Interviewer: The target is a MoaF-like domain-containing protein, with this sequence: MNQIDLFPYAGRSFVVNYGGDLVFRNTYADDGTTVTAEFLQGPQKGARMTVPFKWTALEGGFHLLSWQEKDKSTVVHCDNFEAKTTRSFYTMMDGSFYVMSGTISE

The starting nanobody, numbered sequentially along its chain, is: EVQLVESGGGVVQPGRSLRLSCAASGFTISSSSMHWVRQAPGKGLEWIGNIGIDGLTYYNPSLKSLVTISRDDSTNTLYLQMNSLRAEDTAIYYCARGGSGFLGLSSSFLHYWGKGTLVTVSS

The two are predicted to dock like this:
């Protein structure tokens, strides 16, 4: 895990859109160690979460980002910020598992 | 087996308050995000709010000043307090078990529902 290098998108914010009310603003802290996700749509608009994350770069401009939420739900993103794509793998603590594809914009 | 049973509905006059209950069985209520949703006659579902595993509540912004969600872990019961009721609050009120985590705040992940309790606000 290459946590020594600064996350290339530290200090930036992106809109992640999976469709429906699953539209988020993800903000990466200036030090590259935490992400804050905020619902932008639906009745939950404005709800937000800040967690530490781990990342690694892959070929072709892709990055794997992963984190655990307070309840240990586990999220993995395969993001390409330049191609503006995301795939997210979300395991909930009740065992539910979701793979979601979406877009990234500024 | 997961079961959710709402109660406390009925006919109330405008301006009054009402507390609805949702008795849960088959799971520990504090282990899930728990939601209230309503459906007015001839309308679609409207998410009211939830209480997460961490005890934090989130509300539909249009209803935030009118409702309070709480739970009692010792009785495995979810509550909805509604104040200053209006005729447009007439609806069937449902409790629902949502997914865990931040994503579980989305109404798209409500997999287990009660049968609902009818609230009629007579004008």
């Amino acid at each position: 895990m290459n946590q020594i290098d600064l996350f290339p998108y530290a200090g930036r914010s992106f809109v992640v859109n999976y469709g429906g009310d699953l539209v988020f603003r993800n903000t990466y802290a200036d030090d590259g160690t935490t992400v804050t996700a905020e619902f932008l749509q639906g009745p939950q608009k404005g709800a937000r979460m800040t967690v530490p994350f781990k990342w690694t770069a892959l070929e072709g401009g892709f990055h794997l980002l992963s984190w655990q939420e307070k309840d240990k739900s586990t999220v993995v993103h395969c993001d390409n910020f330049e191609a503006k794509t995301t795939r997210s793998f979300y395991t909930m603590m009740d065992g539910s598992f979701y793979v979601m594809s979406g877009t990234i914009s500024e | 087996e997961v079961q959710l049973v709402e109660s406390g509905g009925g006919v109330v006059q405008p301006g009054r308050s009402l507390r609805l209950s949702c008795a849960a069985s088959g799971f520990t209520i504090s282990s899930s995000s728990m939601h209230w949703v309503r459906q007015a006659p001839g309308k679609g579902l409207e998410w009211i709010g939830n209480i997460g595993i961490d005890g934090l509540t989130y509300y539909n912004p249009s209803l935030k000043s009118l409702v309070t969600i709480s739970r009692d872990d010792s009785t495995n019961t979810l509550y909805l307090q509604m104040n200053s009721l209006r005729a447009e609050d007439t609806a069937i009120y449902y409790c629902a078990r949502g997914g865990s985590g931040f994503l579980g705040l989305s109404s798209s992940f409500l997999h287990y529902w009660g049968k609902g309790t009818l609230v009629t606000v007579s004008s």

Designer: Every structure and every effect on binding discussed here is computed, not measured in an experiment.

Interviewer: The first candidate is F102->D, in the binder's CDR3. The phenylalanine lies against target F24, A37, F39, A47, R48 and M49, while its backbone hydrogen-bonds to E69 and Y90. What happens?

Designer: It scores far below the starting design, which remains our reference until a candidate outscores it. No reliable binding arrangement emerges. Probably a short, charged side chain cannot replace an aromatic ring in this largely hydrophobic pocket.

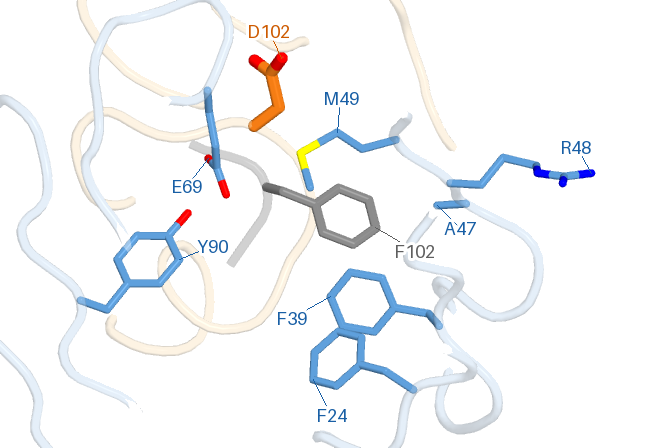
F102->D laid onto the reference pose, with the old side chain gray, the new one orange and target residues including F24, F39 and M49 blue. Dashes in these pictures mark polar contacts in a single prediction; the text goes by what most predictions agree on, which may be fewer bonds.

Interviewer: Nearby in CDR3, G104 only grazes target M92. How does G104->L fare?

Designer: It gives a predicted loss, and the binder's placement becomes uncertain. The loop may need glycine's flexibility or lack room for leucine, but there are no dependable contacts to settle that.

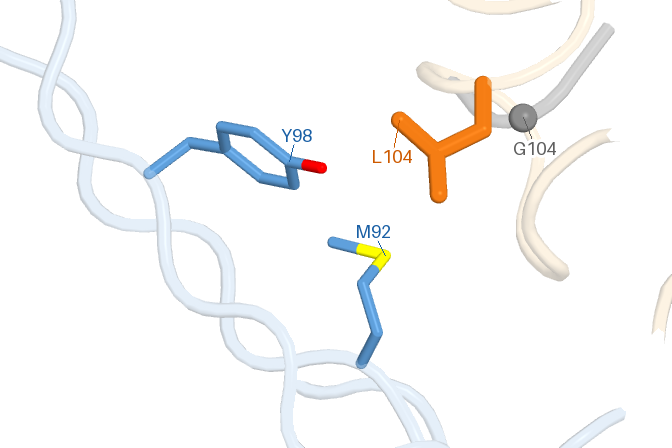
G104->L beside target M92 and Y98.

Interviewer: What about S107->V, where the CDR3 serine makes only faint contact with target D21 and Q44?

Designer: This candidate scores above the reference and takes its place. Valine rests on target P43. Elsewhere, binder P61 meets target G46 and A47, and binder L103 reaches target L22. A compact nonpolar group likely suits the proline ring better than a hydroxyl does.

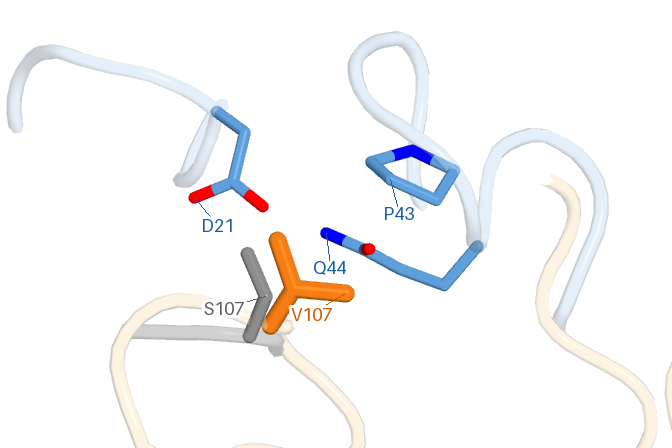
S107->V with target D21, P43 and Q44.

Interviewer: With V107 carried forward, consider its neighbor. S106 hydrogen-bonds to target D21 and touches F39. What does S106->D do?

Designer: It scores about level with the reference, so serine stays. Aspartate contacts target L22 and F39 but drops the bond to D21. Other contacts come and go along the loop, and these changes may cancel out.

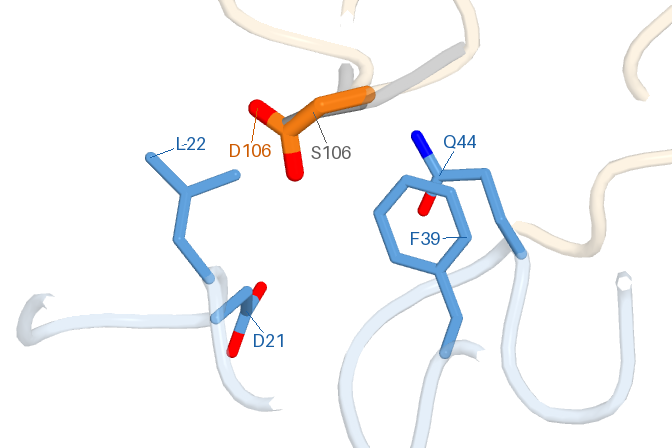
S106->D among target D21, L22, F39 and Q44.

Interviewer: G101, also in CDR3, hydrogen-bonds through its backbone to target D71. How about G101->Q?

Designer: The result is a predicted loss. Glutamine keeps that bond, leans on D71 and adds a backbone bond to target E69, but binder F102 loses its backbone bond to target Y90. Accommodating a side chain here may disturb the neighboring residues.

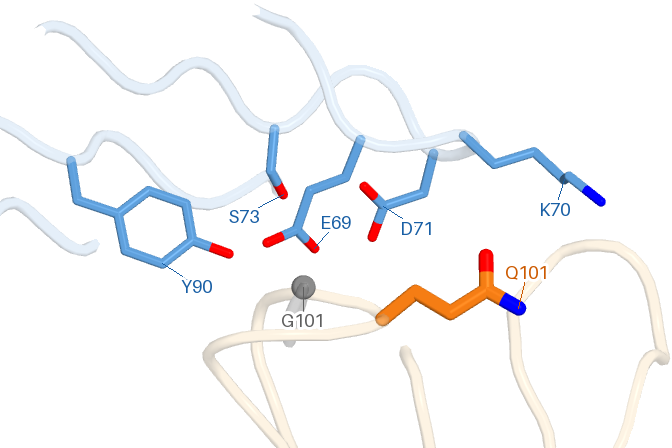
G101->Q near target E69, D71 and Y90.

Interviewer: And if the same glycine gives way to an aromatic residue, G101->Y?

Designer: That scores far below the reference. Tyrosine merely brushes target E69 and D71, and the backbone bond is gone. Binder framework residues L45 and W47 also lose interactions with target P43, suggesting that the bulky ring shifts how the whole nanobody sits.

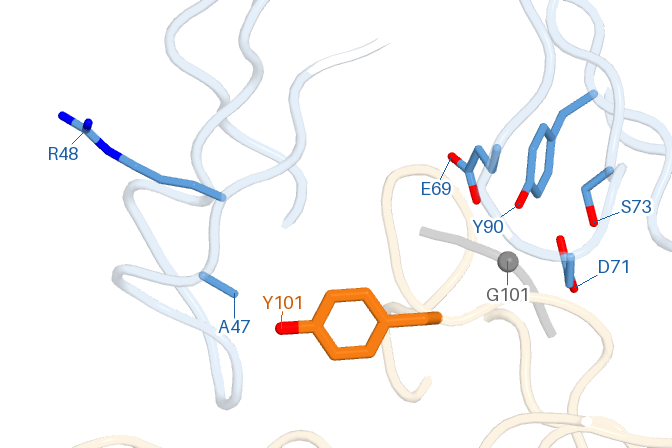
G101->Y with surrounding target residues, including E69, D71 and S73.

Interviewer: Over in CDR2, Y58 has only a glancing contact with target K70. What follows from Y58->A?

Designer: A predicted loss follows. Alanine makes no consistent contact with the target, and binder P61 parts from target A47. The tyrosine may help support the binding surface, although its slight direct contact does not explain the result.

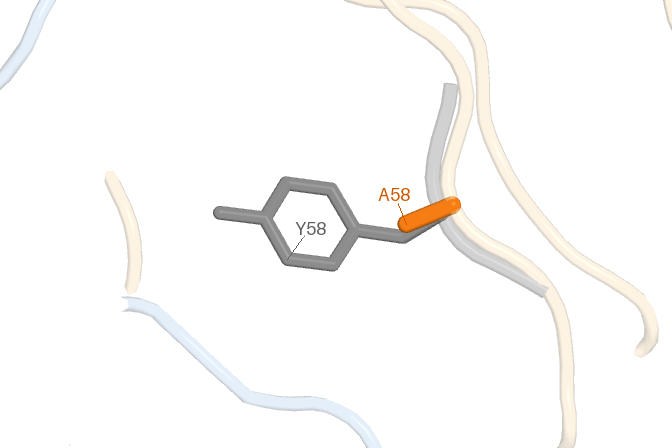
Y58->A, with the earlier binder laid onto the new pose and no target residue close enough to draw.

Interviewer: Y58->D puts a negative charge at that position near target K70. How does it compare?

Designer: It also scores below the reference. Aspartate forms no salt bridge with the lysine, nor any lasting target contact. Both substitutions remove the ring, so its bulk may be what matters. An opposite charge helps only when the geometry lets the groups pair.

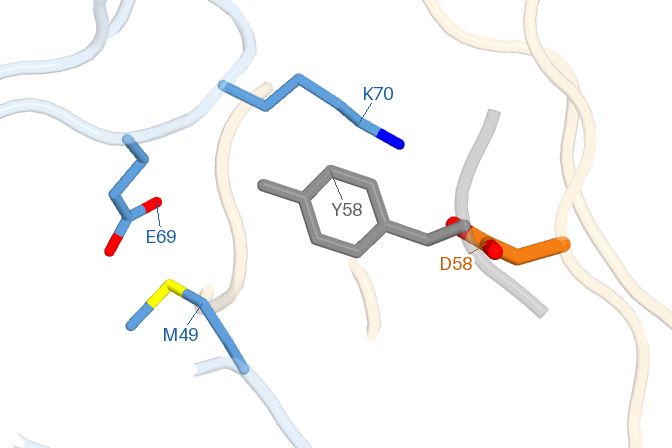
Y58->D with target M49, E69 and K70.

Interviewer: Back in CDR3, S100 hydrogen-bonds to the backbone of target M93. What is the effect of S100->R?

Designer: The predicted loss is large. Arginine lies against target M92 and D94, without the original hydrogen bond or a salt bridge to D94. Binder F109 also loses contact with M92. The long, charged side chain probably fits poorly where serine approaches the target backbone closely.

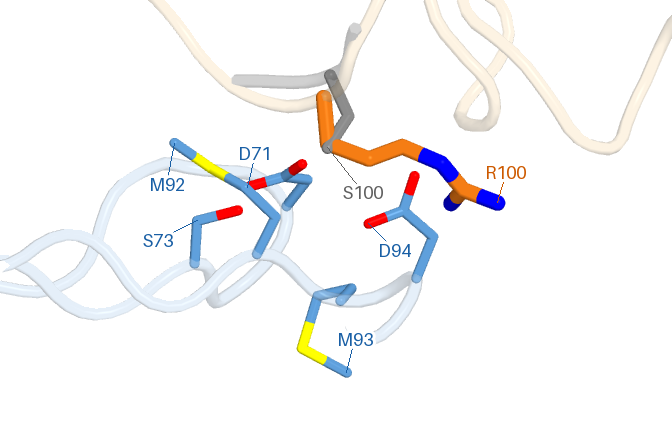
S100->R alongside target M92, M93 and D94.

Interviewer: F109 in CDR3 sits against target L22, M92 and Y98. How does F109->W turn out?

Designer: It falls far below the reference. Tryptophan retains L22 and Y98 but loses M92, while binder P61 loses target A47. The larger ring system may be the wrong shape for this hydrophobic patch, though these modest contact changes hardly account for the size of the effect.

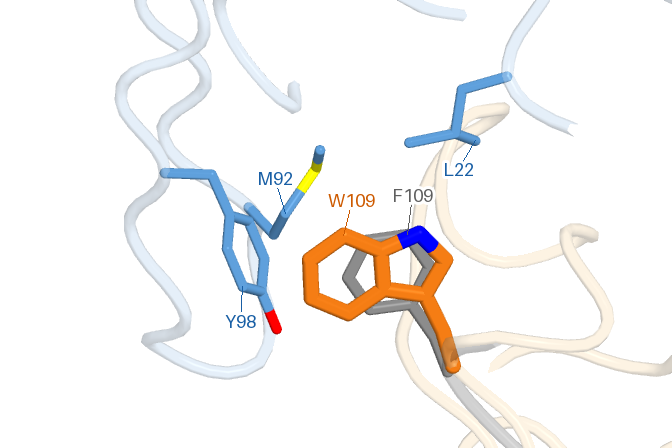
F109->W with target L22, M92 and Y98.

Interviewer: The reference has V107 resting on target P43. What happens with V107->H?

Designer: Histidine scores below valine. It still touches P43 and adds a hydrogen bond to target D21, while binder L103 trades target L22 for F24. The new bond apparently fails to repay the cost of fitting a larger, more polar group here.

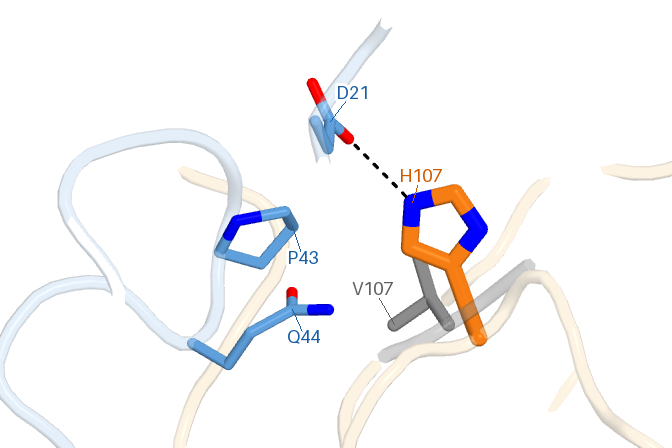
V107->H beside target D21, P43 and Q44.

Interviewer: L103 in CDR3 contacts target L22, Y90, M92 and M100, with a backbone hydrogen bond to Y90. What about L103->M?

Designer: That brings a predicted loss. Methionine keeps the bond and most of the contacts, exchanging target L22 for F24. Its flexible, unbranched chain may cost more to hold still, or fill the space less snugly.

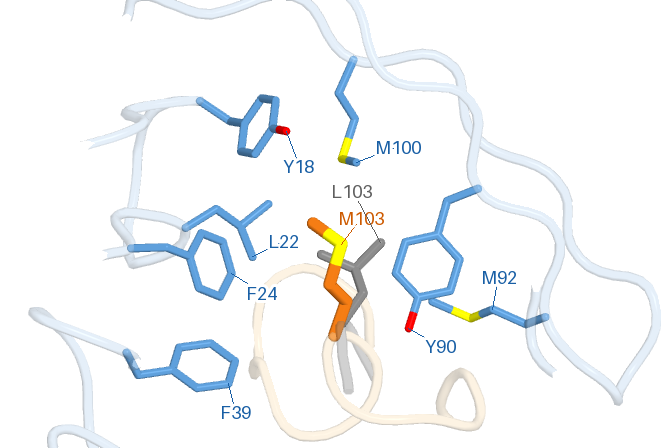
L103->M among target L22, F24, Y90, M92 and M100.

Interviewer: S106 still bonds to target D21 and touches F39. Where does S106->R land?

Designer: It lands below the reference. Arginine forms a salt bridge with target D21 and contacts L22, F39 and Q44. However, binder S108 loses its bond to D21, and binder W47 and F109 lose packing against target P43 and L22, respectively. It seems to gain contacts at the expense of other residues.

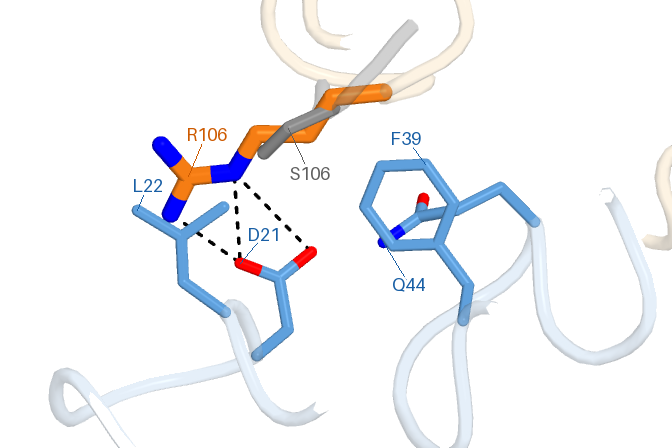
S106->R with target D21, L22, F39 and Q44.

Interviewer: In CDR2, L56 leans against target K70. What does L56->S give?

Designer: It gives a predicted gain, so the reference now carries S56 along with V107. Serine hydrogen-bonds to K70, and binder S100 and G101 pick up bonds to target S73. A small hydroxyl-bearing residue is plausibly a better partner than leucine for this charged part of the target.

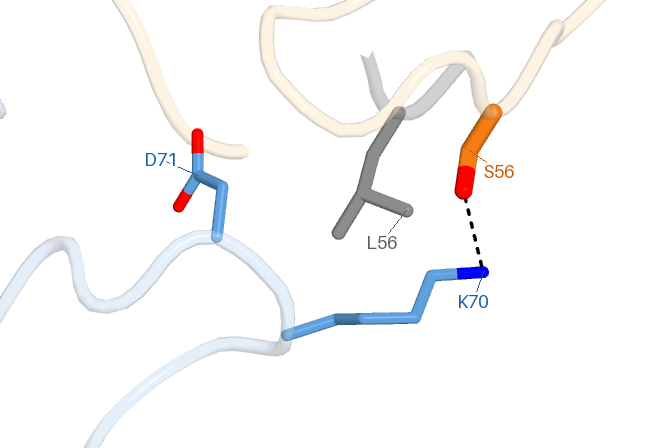
L56->S next to target K70 and D71.

Interviewer: In this reference, the backbone of binder G101 bonds to target D71 and S73. How does G101->H do?

Designer: It produces a large predicted loss, with no trustworthy placement on the target. Taken with glutamine and tyrosine, this suggests a tight spot or a backbone shape that favors glycine, with rigid rings tolerated least.

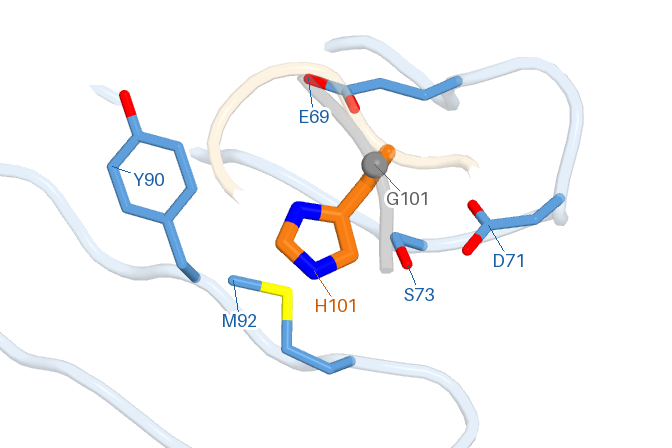
G101->H near target E69, D71 and S73.

Interviewer: S106->V makes the position facing target D21 and F39 nonpolar. What is the outcome?

Designer: The candidate scores below the reference. Valine touches target L22 and F39, but its side chain cannot hydrogen-bond to D21. Since aspartate holds level while arginine and valine fall behind, a small polar residue seems to matter more than that particular bond.

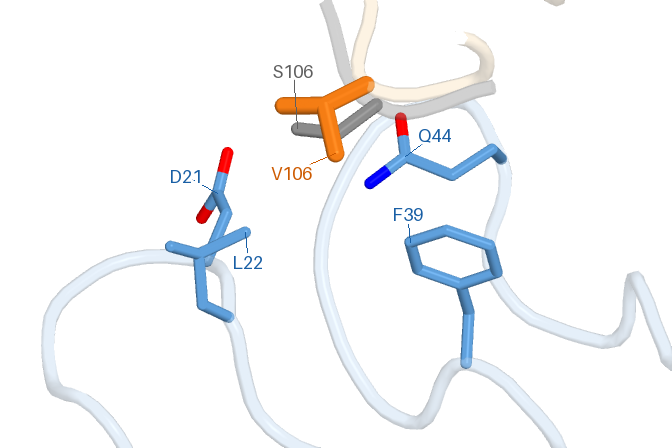
S106->V beside target D21, L22, F39 and Q44.

Interviewer: What about V107->A, which shortens the side chain lying on target P43?

Designer: Alanine yields a predicted loss. It still reaches P43, and its backbone bonds to target D21, but binder S100 and G101 lose their bonds to target S73. Valine outscores serine, histidine and alanine, probably because it supplies enough nonpolar surface without excess bulk.

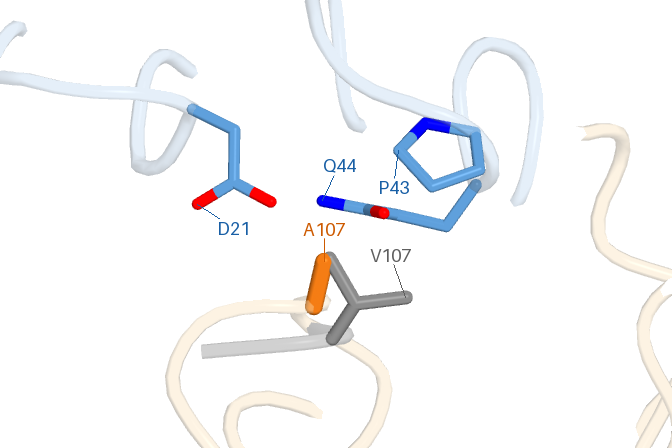
V107->A with target D21, P43 and Q44.

Interviewer: Binder L103 sits among target L22, Y90, M92 and M100, its backbone bonded to Y90. L103->I moves the side chain's branch point. How does it fare?

Designer: It scores far above the reference and is kept. Isoleucine nestles against target Y90, Y98 and M100, giving up L22, M92 and the backbone bond. Binder I53 and S100 now touch target D94, while S100 loses its bonds to target S73 and M93. Branching near the backbone may steady the loop and improve its fit, consistent with unbranched methionine falling behind. The contacts alone do not explain so large a predicted gain.

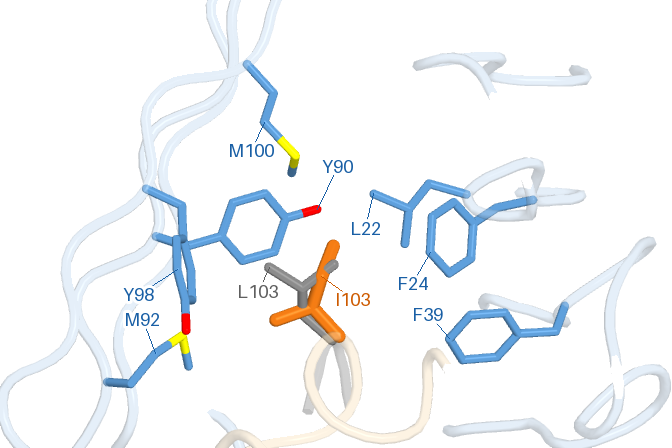
L103->I among target L22, Y90, M92, Y98 and M100.

Interviewer: Which candidate ranks highest overall?

Designer: The one carrying L56->S/L103->I/S107->V. It scores far above the starting design, and its interface is predicted with confidence. Its sequence is: EVQLVESGGGVVQPGRSLRLSCAASGFTISSSSMHWVRQAPGKGLEWIGNIGIDGSTYYNPSLKSLVTISRDDSTNTLYLQMNSLRAEDTAIYYCARGGSGFIGLSVSFLHYWGKGTLVTVSS

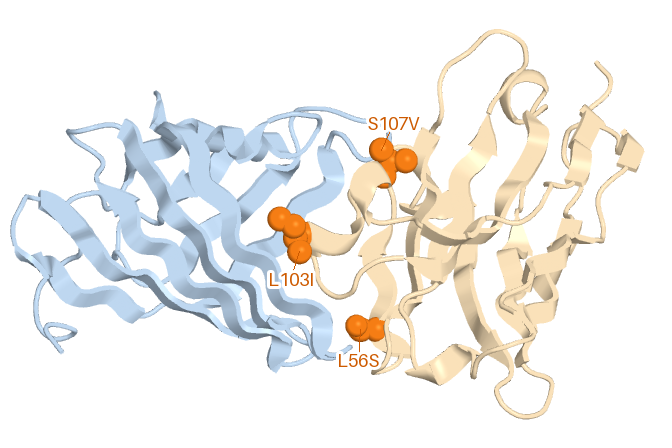
The whole final complex, with the target pale blue, the binder pale orange and the side chains that differ from the start as orange spheres.

Interviewer: What does this target want from a binder?

Designer: The predictions favor a CDR3 with closely fitted hydrophobic side chains. That means phenylalanine at 102 for the pocket around target F24, F39 and M49, isoleucine at 103 against target Y90, Y98 and M100, valine at 107 on target P43, and phenylalanine at 109 against target L22 and Y98. Around these, they favor small residues: glycine at 101 and 104, serine at 100, and serine or aspartate at 106.

In CDR2, they prefer serine at 56 and tyrosine at 58. Both rest against target K70 in the final model, although the serine's hydrogen bond no longer appears. Binder framework residues L45, W47 and P61 extend the interface over the target stretch from P43 to A47.

The predictions argue against removing the rings at binder positions 58 and 102, enlarging the one at 109, putting bulky residues in place of the two glycines, and placing arginine at 100 or 106. On this surface, an added hydrogen bond or salt bridge appears to count for less than a side chain of suitable size and shape.